Interviewer: A phenylalanine on a helix sits at the center of this site, on a type II toxin-antitoxin RelE/ParE family toxin from Prevotellaceae. The binder is an antibody Fv.

Target: MEIKTDALFKKEIKKCIEYALQEFGLKTARKWQTQYKEIKRLLEFMPKRYPIVAHFRNETMEFRGATIMKNFKIIYFYNEEKDIIWLVDLWDLRQDPRKLNIRARRIERKDYH

Starting binder: VH: QVQLQESGPGLVKPSETLSLTCTVSGFLDSTSKWHWVRQAPGKGLEWLGVISSSGNTLYNTPFTSRLTISVDTSKNQFSLKLSSVTAADTAVYYCAREKNRAFDHWGQGTLVTVSS VL: EIVLTQSPDFQSVTPKEKVTITCRASQSIKRSLHWYQQKPDQSPKLLIKHASTLQSGIPSRFSGSGSGTDFTLTINSLEAEDAATYYCQQSDLMPLTFGQGTKLEIK

Predicted complex (target, then binder):
């Protein structure tokens, strides 16, 4: 099993942790890092642990979402044939639902092989 | 072509620590996970725990306080330590490779007897 | 914890007959079920992965089917060498669990 990270996800998670440190302090930034580390650990052993995300159309690819820090969701795809997890995006669930639909459409589905 | 072999003492005294090593032919593949499974005489299979190549572990609930699984990638080995053993820990201990969620390679097994 | 219940516990079978072994999960495990064969004094051997996929090197007389909670291992024409104990194992939820085993003997 490999866990790979898309450039979009790397940017978003880094931005969230930096914002947390700057605006809420070290305790909140550490909580982000601890929860992110724990989600990755659970995914290594249970790649289908988290539910399928309804924002995606009825495609054959099953994008899943792991809630982090209550209001955010790590979007990932598990390629069963290759045993690879791709962390593809990080969603702020407080934003307009229409923006989440647009973000879901931009995720390239062919590249998680 | 992957081969796994368990090694360690076959006899352990009660209250002491059971210690086993699994040697993997070739190298510890970074995409595989490494498990310990045991089988008490005449009984079924019991999963003990897993270690990934990154060193992350997960243990079966009854063993969380007594079990340590570790990996040494330079020696192509992963290890089991089970502390405070009793006669109930007498079993054949297997190491196994998980690839794509199934145990596709198993060691030959080693009997560990807990006796005074 | 997901409990896997196998049936039967024991079966005595004539060579060349069809054998069916069942495994029932206490909750849906989708297709995350694997079958192993264990001969006396030997380690387990993977037969079927993901409910129905035959492992490389396993004879085609072995097959698996099912999804959700009900799974079946079939041996279409039993050979003498198939005398063994068979285990199902689920990988949907930690802790990983095994069925209690089904022992096949040859008449």
């Amino acid at each position: 099993m490999e866990i790979k990270t898309d450039a979009l996800f790397k940017k978003e998670i880094k931005k969230c942790i930096e914002y947390a440190l700057q605006e809420f302090g070290l305790k909140t930034a550490r909580k982000w890092q601890t929860q992110y580390k724990e989600i990755k650990r659970l995914l290594e052993f249970m790649p289908k642990r988290y539910p399928i995300v309804a924002h995606f159309r009825n495609e054959t690819m099953e994008f899943r979402g792991a809630t982090i820090m209550k209001n955010f969701k790590i979007i990932y795809f598990y390629n069963e044939e290759k045993d690879i997890i791709w962390l593809v995006d990080l969603w702020d669930l407080r934003q307009d639902p229409r923006k989440l639909n647009i973000r879901a459409r931009r995720i390239e589905r062919k590249d998680y092989h | 072509q992957v081969q796994l072999q368990e090694s360690g003492p076959g006899l352990v005294k009660p209250s002491e620590t059971l210690s086993l090593t699994c040697t993997v032919s070739g190298f510890l593949d970074s995409t595989s996970k490494w498990h310990w499974v045991r089988q008490a005489p005449g009984k079924g299979l019991e999963w003990l725990g897993v270690i990934s190549s990154s060193g992350n572990t997960l243990y079966n609930t009854p063993f969380t306080s007594r079990l340590t699984i570790s990996v040494d990638t330079s020696k192509n080995q992963f290890s089991l330590k089970l502390s405070s053993v009793t006669a109930a820990d007498t079993a054949v201990y297997y190491c196994a490779r998980e690839k794509n969620r199934a145990f596709d390679h198993w060691g030959q097994g080693t009997l560990v007897t807990v006796s005074s | 914890e997901i409990v896997l219940t196998q049936s039967p516990d024991f079966q005595s079978v004539t060579p060349k007959e069809k054998v069916t072994i069942t495994c029932r999960a206490s909750q849906s495990i989708k297709r995350s079920l694997h079958w192993y064969q264990q001969k006396p004094d030997q380690s387990p051997k993977l037969l079927i992965k993901h409910a129905s996929t035959l492992q490389s090197g396993i004879p085609s007389r072995f097959s698996g089917s099912g999804s959700g909670t009900d799974f079946t291992l079939t041996i279409n024409s039993l050979e003498a060498e198939d005398a063994a104990t068979y285990y199902c194992q689920q990988s949907d939820l930690m802790p990983l669990t095994f069925g209690q085993g089904t022992k096949l003997e040859i008449k």

Where do they meet?

Designer: Mostly around that phenylalanine, target F45, and its neighbor E44. Binder residues carry HC or LC for heavy or light chain, numbered sequentially along each; unprefixed residues are the target's. All structures and binding outcomes here are computed, not measured.

Interviewer: Could HC K33W + HC S52K + HC R101G give the binder a tighter hold?

Designer: No, a far looser hold is predicted. In the parent, our best design so far, HC K33 and HC R101 hydrogen-bond to the backbones of E44 and F45, respectively. Losing those bonds may matter, but the mutant cannot be placed reliably.

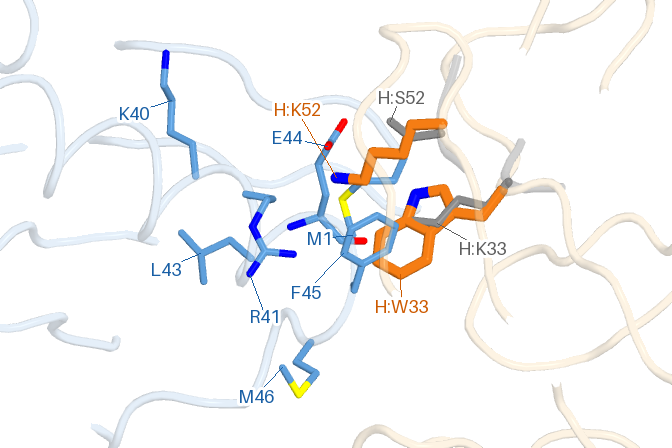
HC K33W + HC S52K overlaid on the parent's pose near M1, E44 and F45, with old side chains gray, new ones orange and target residues blue. Throughout, dashed lines are the polar contacts of just the one model drawn; the text counts only contacts that most of the models share.

Interviewer: True or false: HC N100Y + LC D92E strengthens binding.

Designer: True, predicted binding improves, and this becomes the parent. In CDR-H3, HC N100 only grazes E81 and D83, whereas tyrosine rests against K82 and D83. In CDR-L3, LC D92 has no lasting contact, but glutamate, one carbon longer, forms a salt bridge with K48, despite nearby acidic E80. Either edit could be responsible.

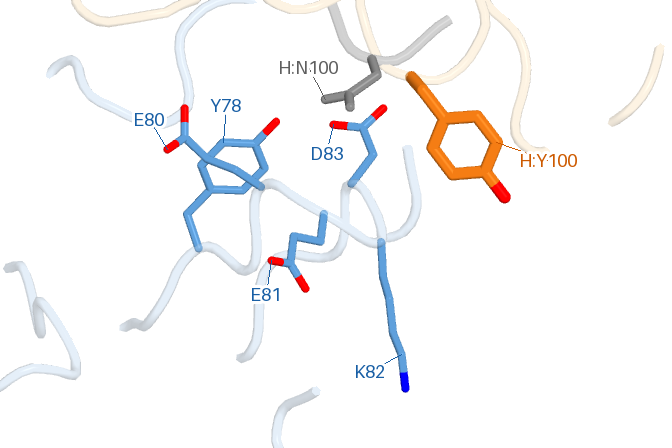
HC N100Y beside E81, K82 and D83.

Interviewer: Is HC S52G + HC S54P + LC M94L expected to increase affinity?

Designer: No; a large decrease is expected. Glycine loses HC S52's hydrogen bond to E44, though HC S53 gains one through its backbone. HC P54 makes no stable contact, and LC L94 keeps methionine's contacts with F45 and M46. Glycine and proline may also unsettle CDR-H2.

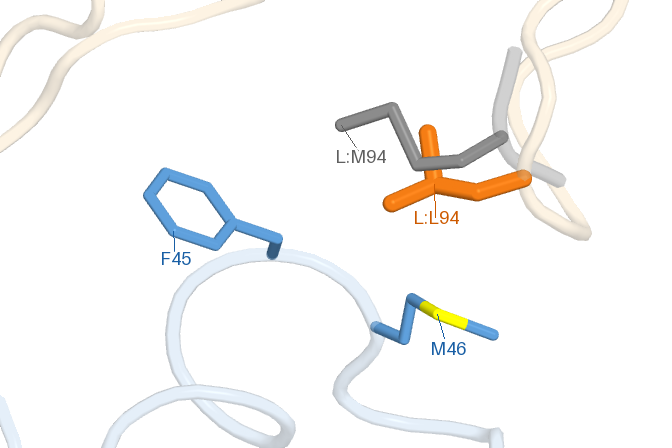
LC M94L beside F45 and M46.

Interviewer: Could HC L58V + LC E92G tighten the hold?

Designer: No, the modelled hold is looser. Valine still meets F45, but glycine gives up the K48 salt bridge, a plausible cost. LC M94 also loses contact with M46.

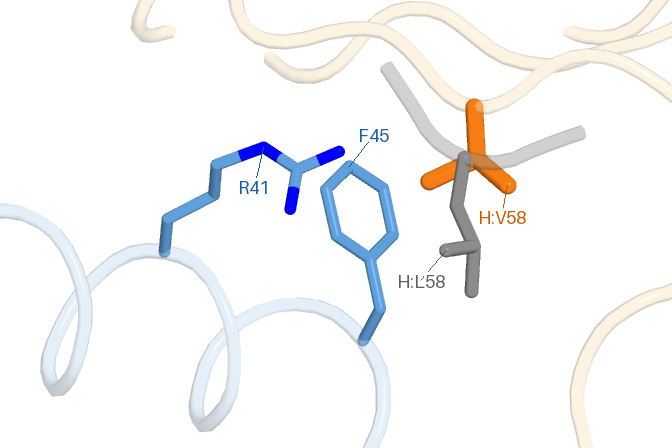
HC L58V beside R41 and F45.

Interviewer: True or false: HC S52L + LC E92Q + LC M94Q strengthens binding.

Designer: False; predicted binding gets much weaker. Leucine touches E44 but cannot replace serine's hydrogen bond. LC Q92 reduces the K48 salt bridge to a hydrogen bond, and LC Q94 loses F45. New contacts elsewhere, including LC K30 with E62, apparently cannot compensate.

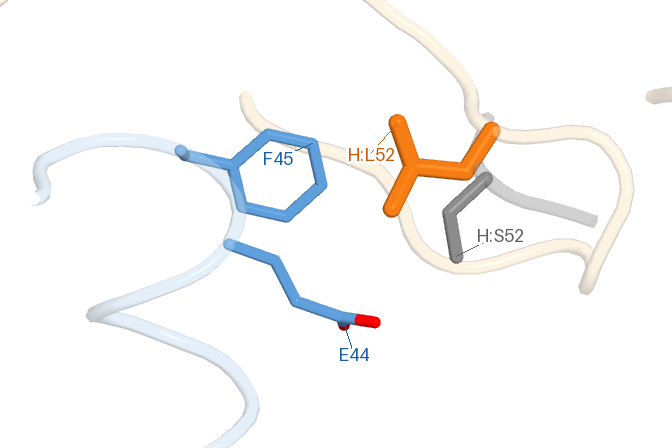
HC S52L beside E44 and F45.

Interviewer: Is HC S32A + HC Y100P + LC K30E expected to increase affinity?

Designer: No; little change is expected, so the parent stays. LC K30 sits near positive K48 and R64, and reversing its charge creates a salt bridge with K48. Proline loses tyrosine's K82 contact, while alanine merely brushes M1. Gains and losses may cancel.

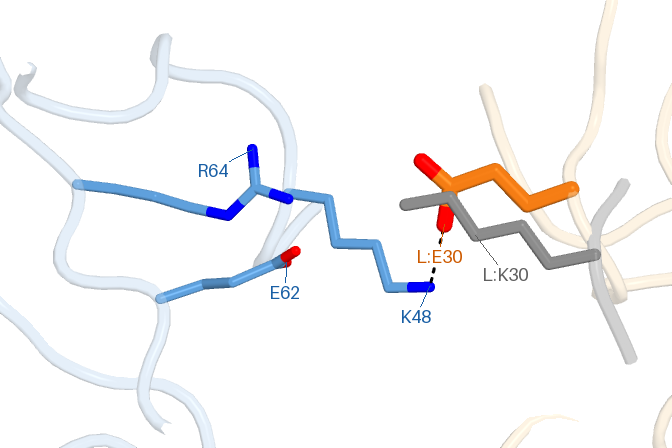
LC K30E beside K48, E62 and R64.

Interviewer: Could HC Y100T + HC R101K + LC S32Y give a tighter hold?

Designer: No, a looser one is predicted. LC Y32 gains a hydrogen bond to E80, but the smaller CDR-H3 residues surrender packing against P47, K82 and D83. Bonds to the backbones of M1 and E44 also disappear, suggesting the disturbance spreads.

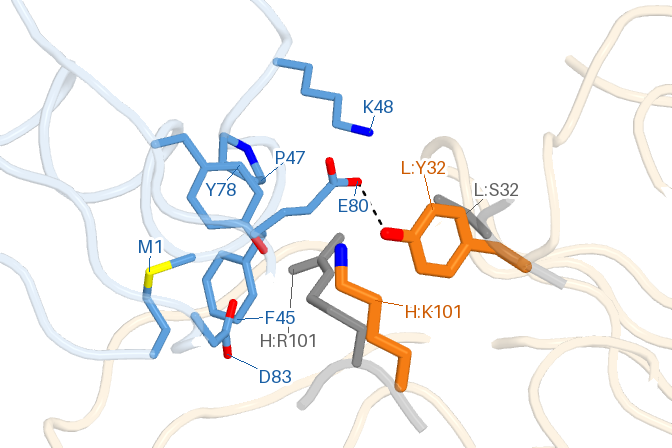
HC R101K + LC S32Y near P47, Y78, E80 and D83.

Interviewer: True or false: HC T31K + HC L58M + LC K30S strengthens binding.

Designer: True, computed binding improves, and all three carry forward. In CDR-H1, HC K31 keeps the backbone bond to M1 and adds a salt bridge with E2. Flexible HC M58 reaches M46 as well as F45. LC S30 removes a positive charge near K48 and R64, probably easing repulsion.

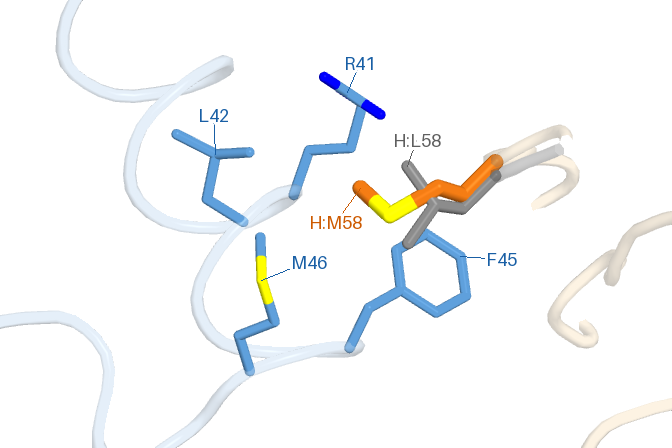
HC L58M beside F45 and M46.

Interviewer: Is HC S52T + HC E98R + HC R101G expected to increase affinity?

Designer: No; a large decrease is expected. Replacing HC E98 removes an acid near D83, but glycine removes the arginine that bonds to F45's backbone and lies against P47. With no trustworthy structure for this complex, the cause remains uncertain.

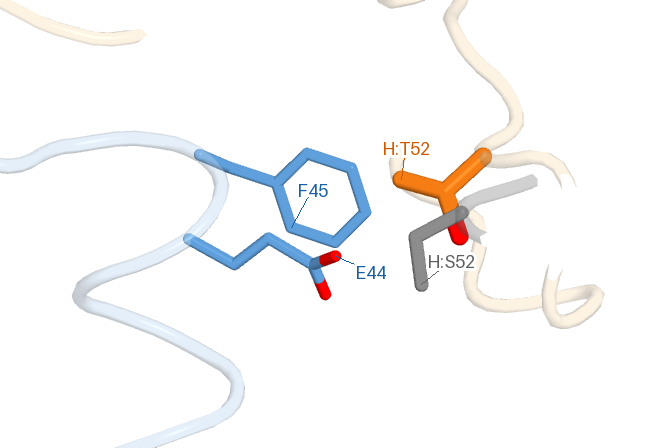
HC S52T beside E44 and F45.

Interviewer: Could HC S52V + HC N56W + HC M58Q tighten the hold?

Designer: No, the predicted hold loosens. Tryptophan spreads across K40, R41, E44 and F45, and glutamine trades M46 for a hydrogen bond to R41. However, the bonds from HC S52 and HC N56 to E44 both vanish. Covering a carboxylate while removing its partners is probably costly.

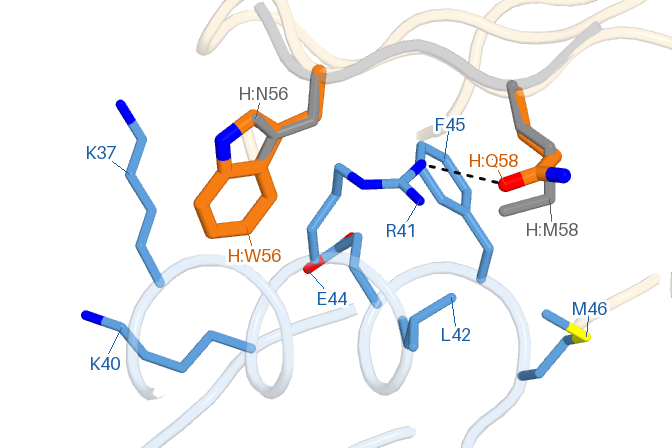
HC N56W + HC M58Q near K40, R41, E44 and F45.

Interviewer: True or false: HC S52D + HC S54Y + HC Y100R strengthens binding.

Designer: False; modelled binding is far weaker. Both serines' bonds to E44 go, and aspartate may repel that acid. HC Y54 leans on R41, while HC R100 keeps D83 but loses K82. The binder shifts, taking HC K31 off M1 and E2.

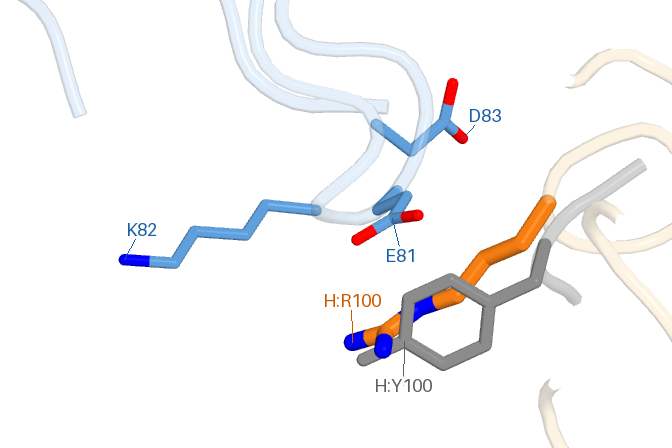
HC Y100R beside E81, K82 and D83.

Interviewer: Is HC K33V + HC S54A + HC R101P expected to increase affinity?

Designer: No; a steep drop is expected. The parent's side chains here hydrogen-bond to E44 and F45, which none of the new side chains can do. That is a possible explanation, though no dependable binding arrangement emerges.

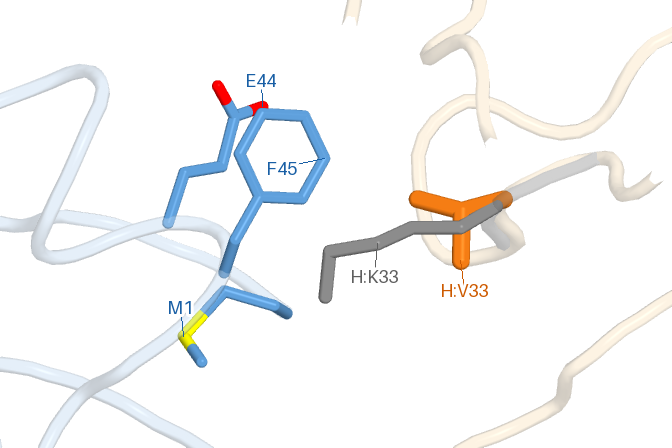
HC K33V overlaid on the parent's pose near M1, E44 and F45.

Interviewer: Could HC K31T + HC S52N give a tighter hold?

Designer: No, the computed hold is looser. Threonine keeps the M1 backbone bond but loses E2. HC N52 still bonds to E44, yet no longer meets F45, and HC N56 loses its own E44 bond. Any of these losses could contribute.

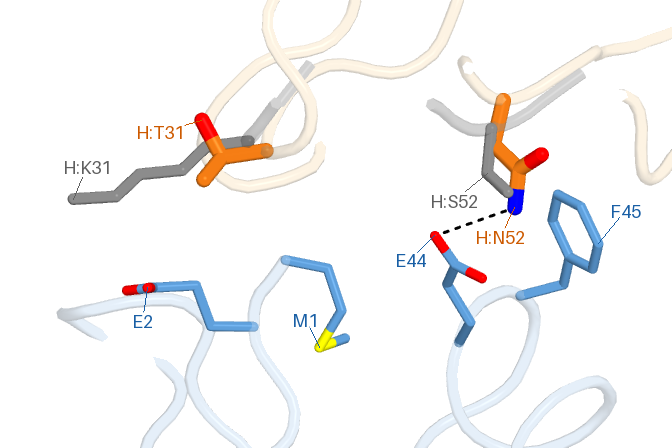
HC K31T + HC S52N near M1, E2, E44 and F45.

Interviewer: True or false: HC S52R + HC S53A + LC L93G strengthens binding.

Designer: True, predicted binding improves, making this the parent. Arginine replaces serine's E44 hydrogen bond with a salt bridge, retains F45 and reaches M1's backbone. CDR-H3 gains Y78 but loses its D83 packing and F45 backbone bond. The other edited positions have no lasting target contact before or after, so arginine is the likeliest contributor, though it is not tested alone.

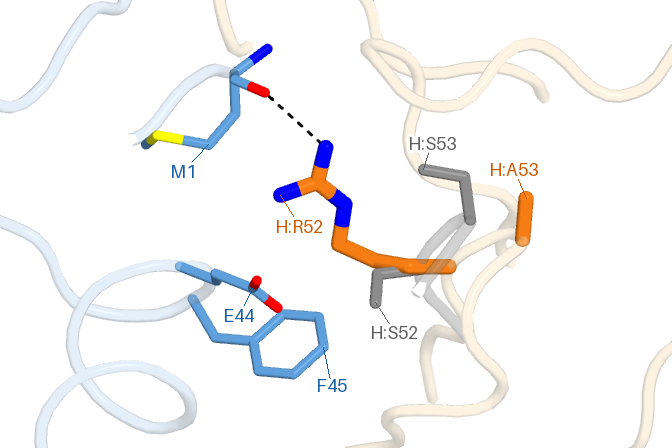
HC S52R + HC S53A near M1, E44 and F45.

Interviewer: Is HC K31R + LC E92Q expected to increase affinity?

Designer: No; a decrease is expected. Arginine preserves the E2 salt bridge but not lysine's packing there. Neutral glutamine offers K48 a hydrogen bond in place of a salt bridge, and HC R101 loses a salt bridge with E80. Poorer charge pairing may explain the decline.

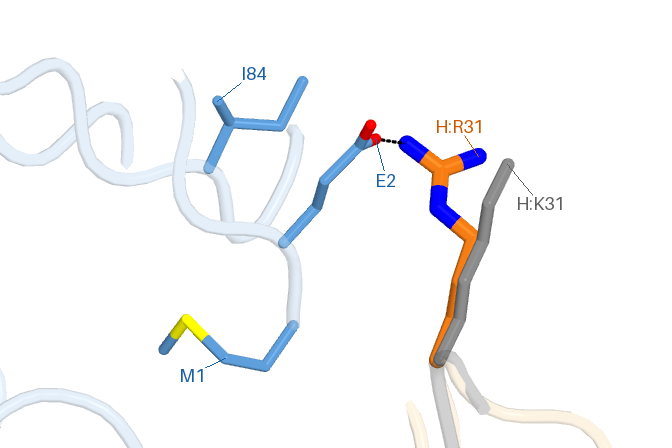
HC K31R beside M1, E2 and I84.

Interviewer: Which design comes out best overall?

Designer: The one combining HC T31K + HC S52R + HC S53A + HC L58M + HC N100Y with LC K30S + LC D92E + LC L93G. It is predicted to bind far better than the start, with a confidently modelled interface.

Final binder: VH: QVQLQESGPGLVKPSETLSLTCTVSGFLDSKSKWHWVRQAPGKGLEWLGVIRASGNTMYNTPFTSRLTISVDTSKNQFSLKLSSVTAADTAVYYCAREKYRAFDHWGQGTLVTVSS VL: EIVLTQSPDFQSVTPKEKVTITCRASQSISRSLHWYQQKPDQSPKLLIKHASTLQSGIPSRFSGSGSGTDFTLTINSLEAEDAATYYCQQSEGMPLTFGQGTKLEIK

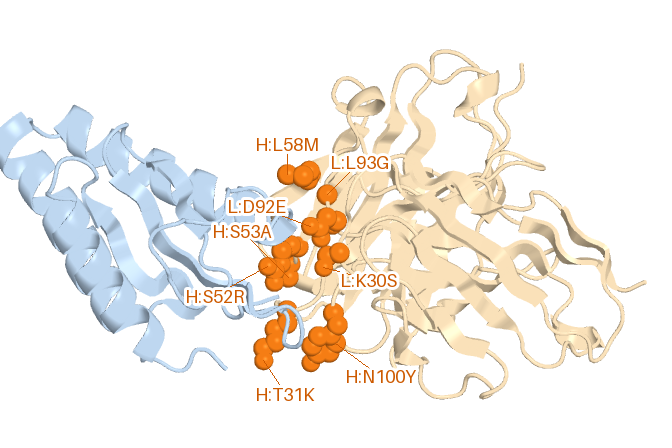
The final complex, with the target pale blue, the binder pale orange and side chains that differ from the start as orange spheres.

Interviewer: What does this target want from a binder?

Designer: The predictions favor nonpolar packing around F45, from HC V50, HC M58 and LC M94, with both methionines also reaching M46. Around it they favor matched charges: HC K31 with E2, HC R52 with E44, and LC E92 with K48. HC N56 and HC K33 supply hydrogen bonds to E44, while aromatic HC Y100 rests against K82 and HC R101 engages Y78 and E80.

They disfavor stripping E44 of polar partners, placing an acid beside it, or neutralizing LC E92, and a positive charge at LC position 30 may be worth avoiding. Every mutant replacing HC K33 or HC R101 fares worse, even one offering E44 a lysine at HC position 52. Because the edits come in groups, these preferences remain inferences, but they point toward covering F45 while keeping its charged neighbors paired.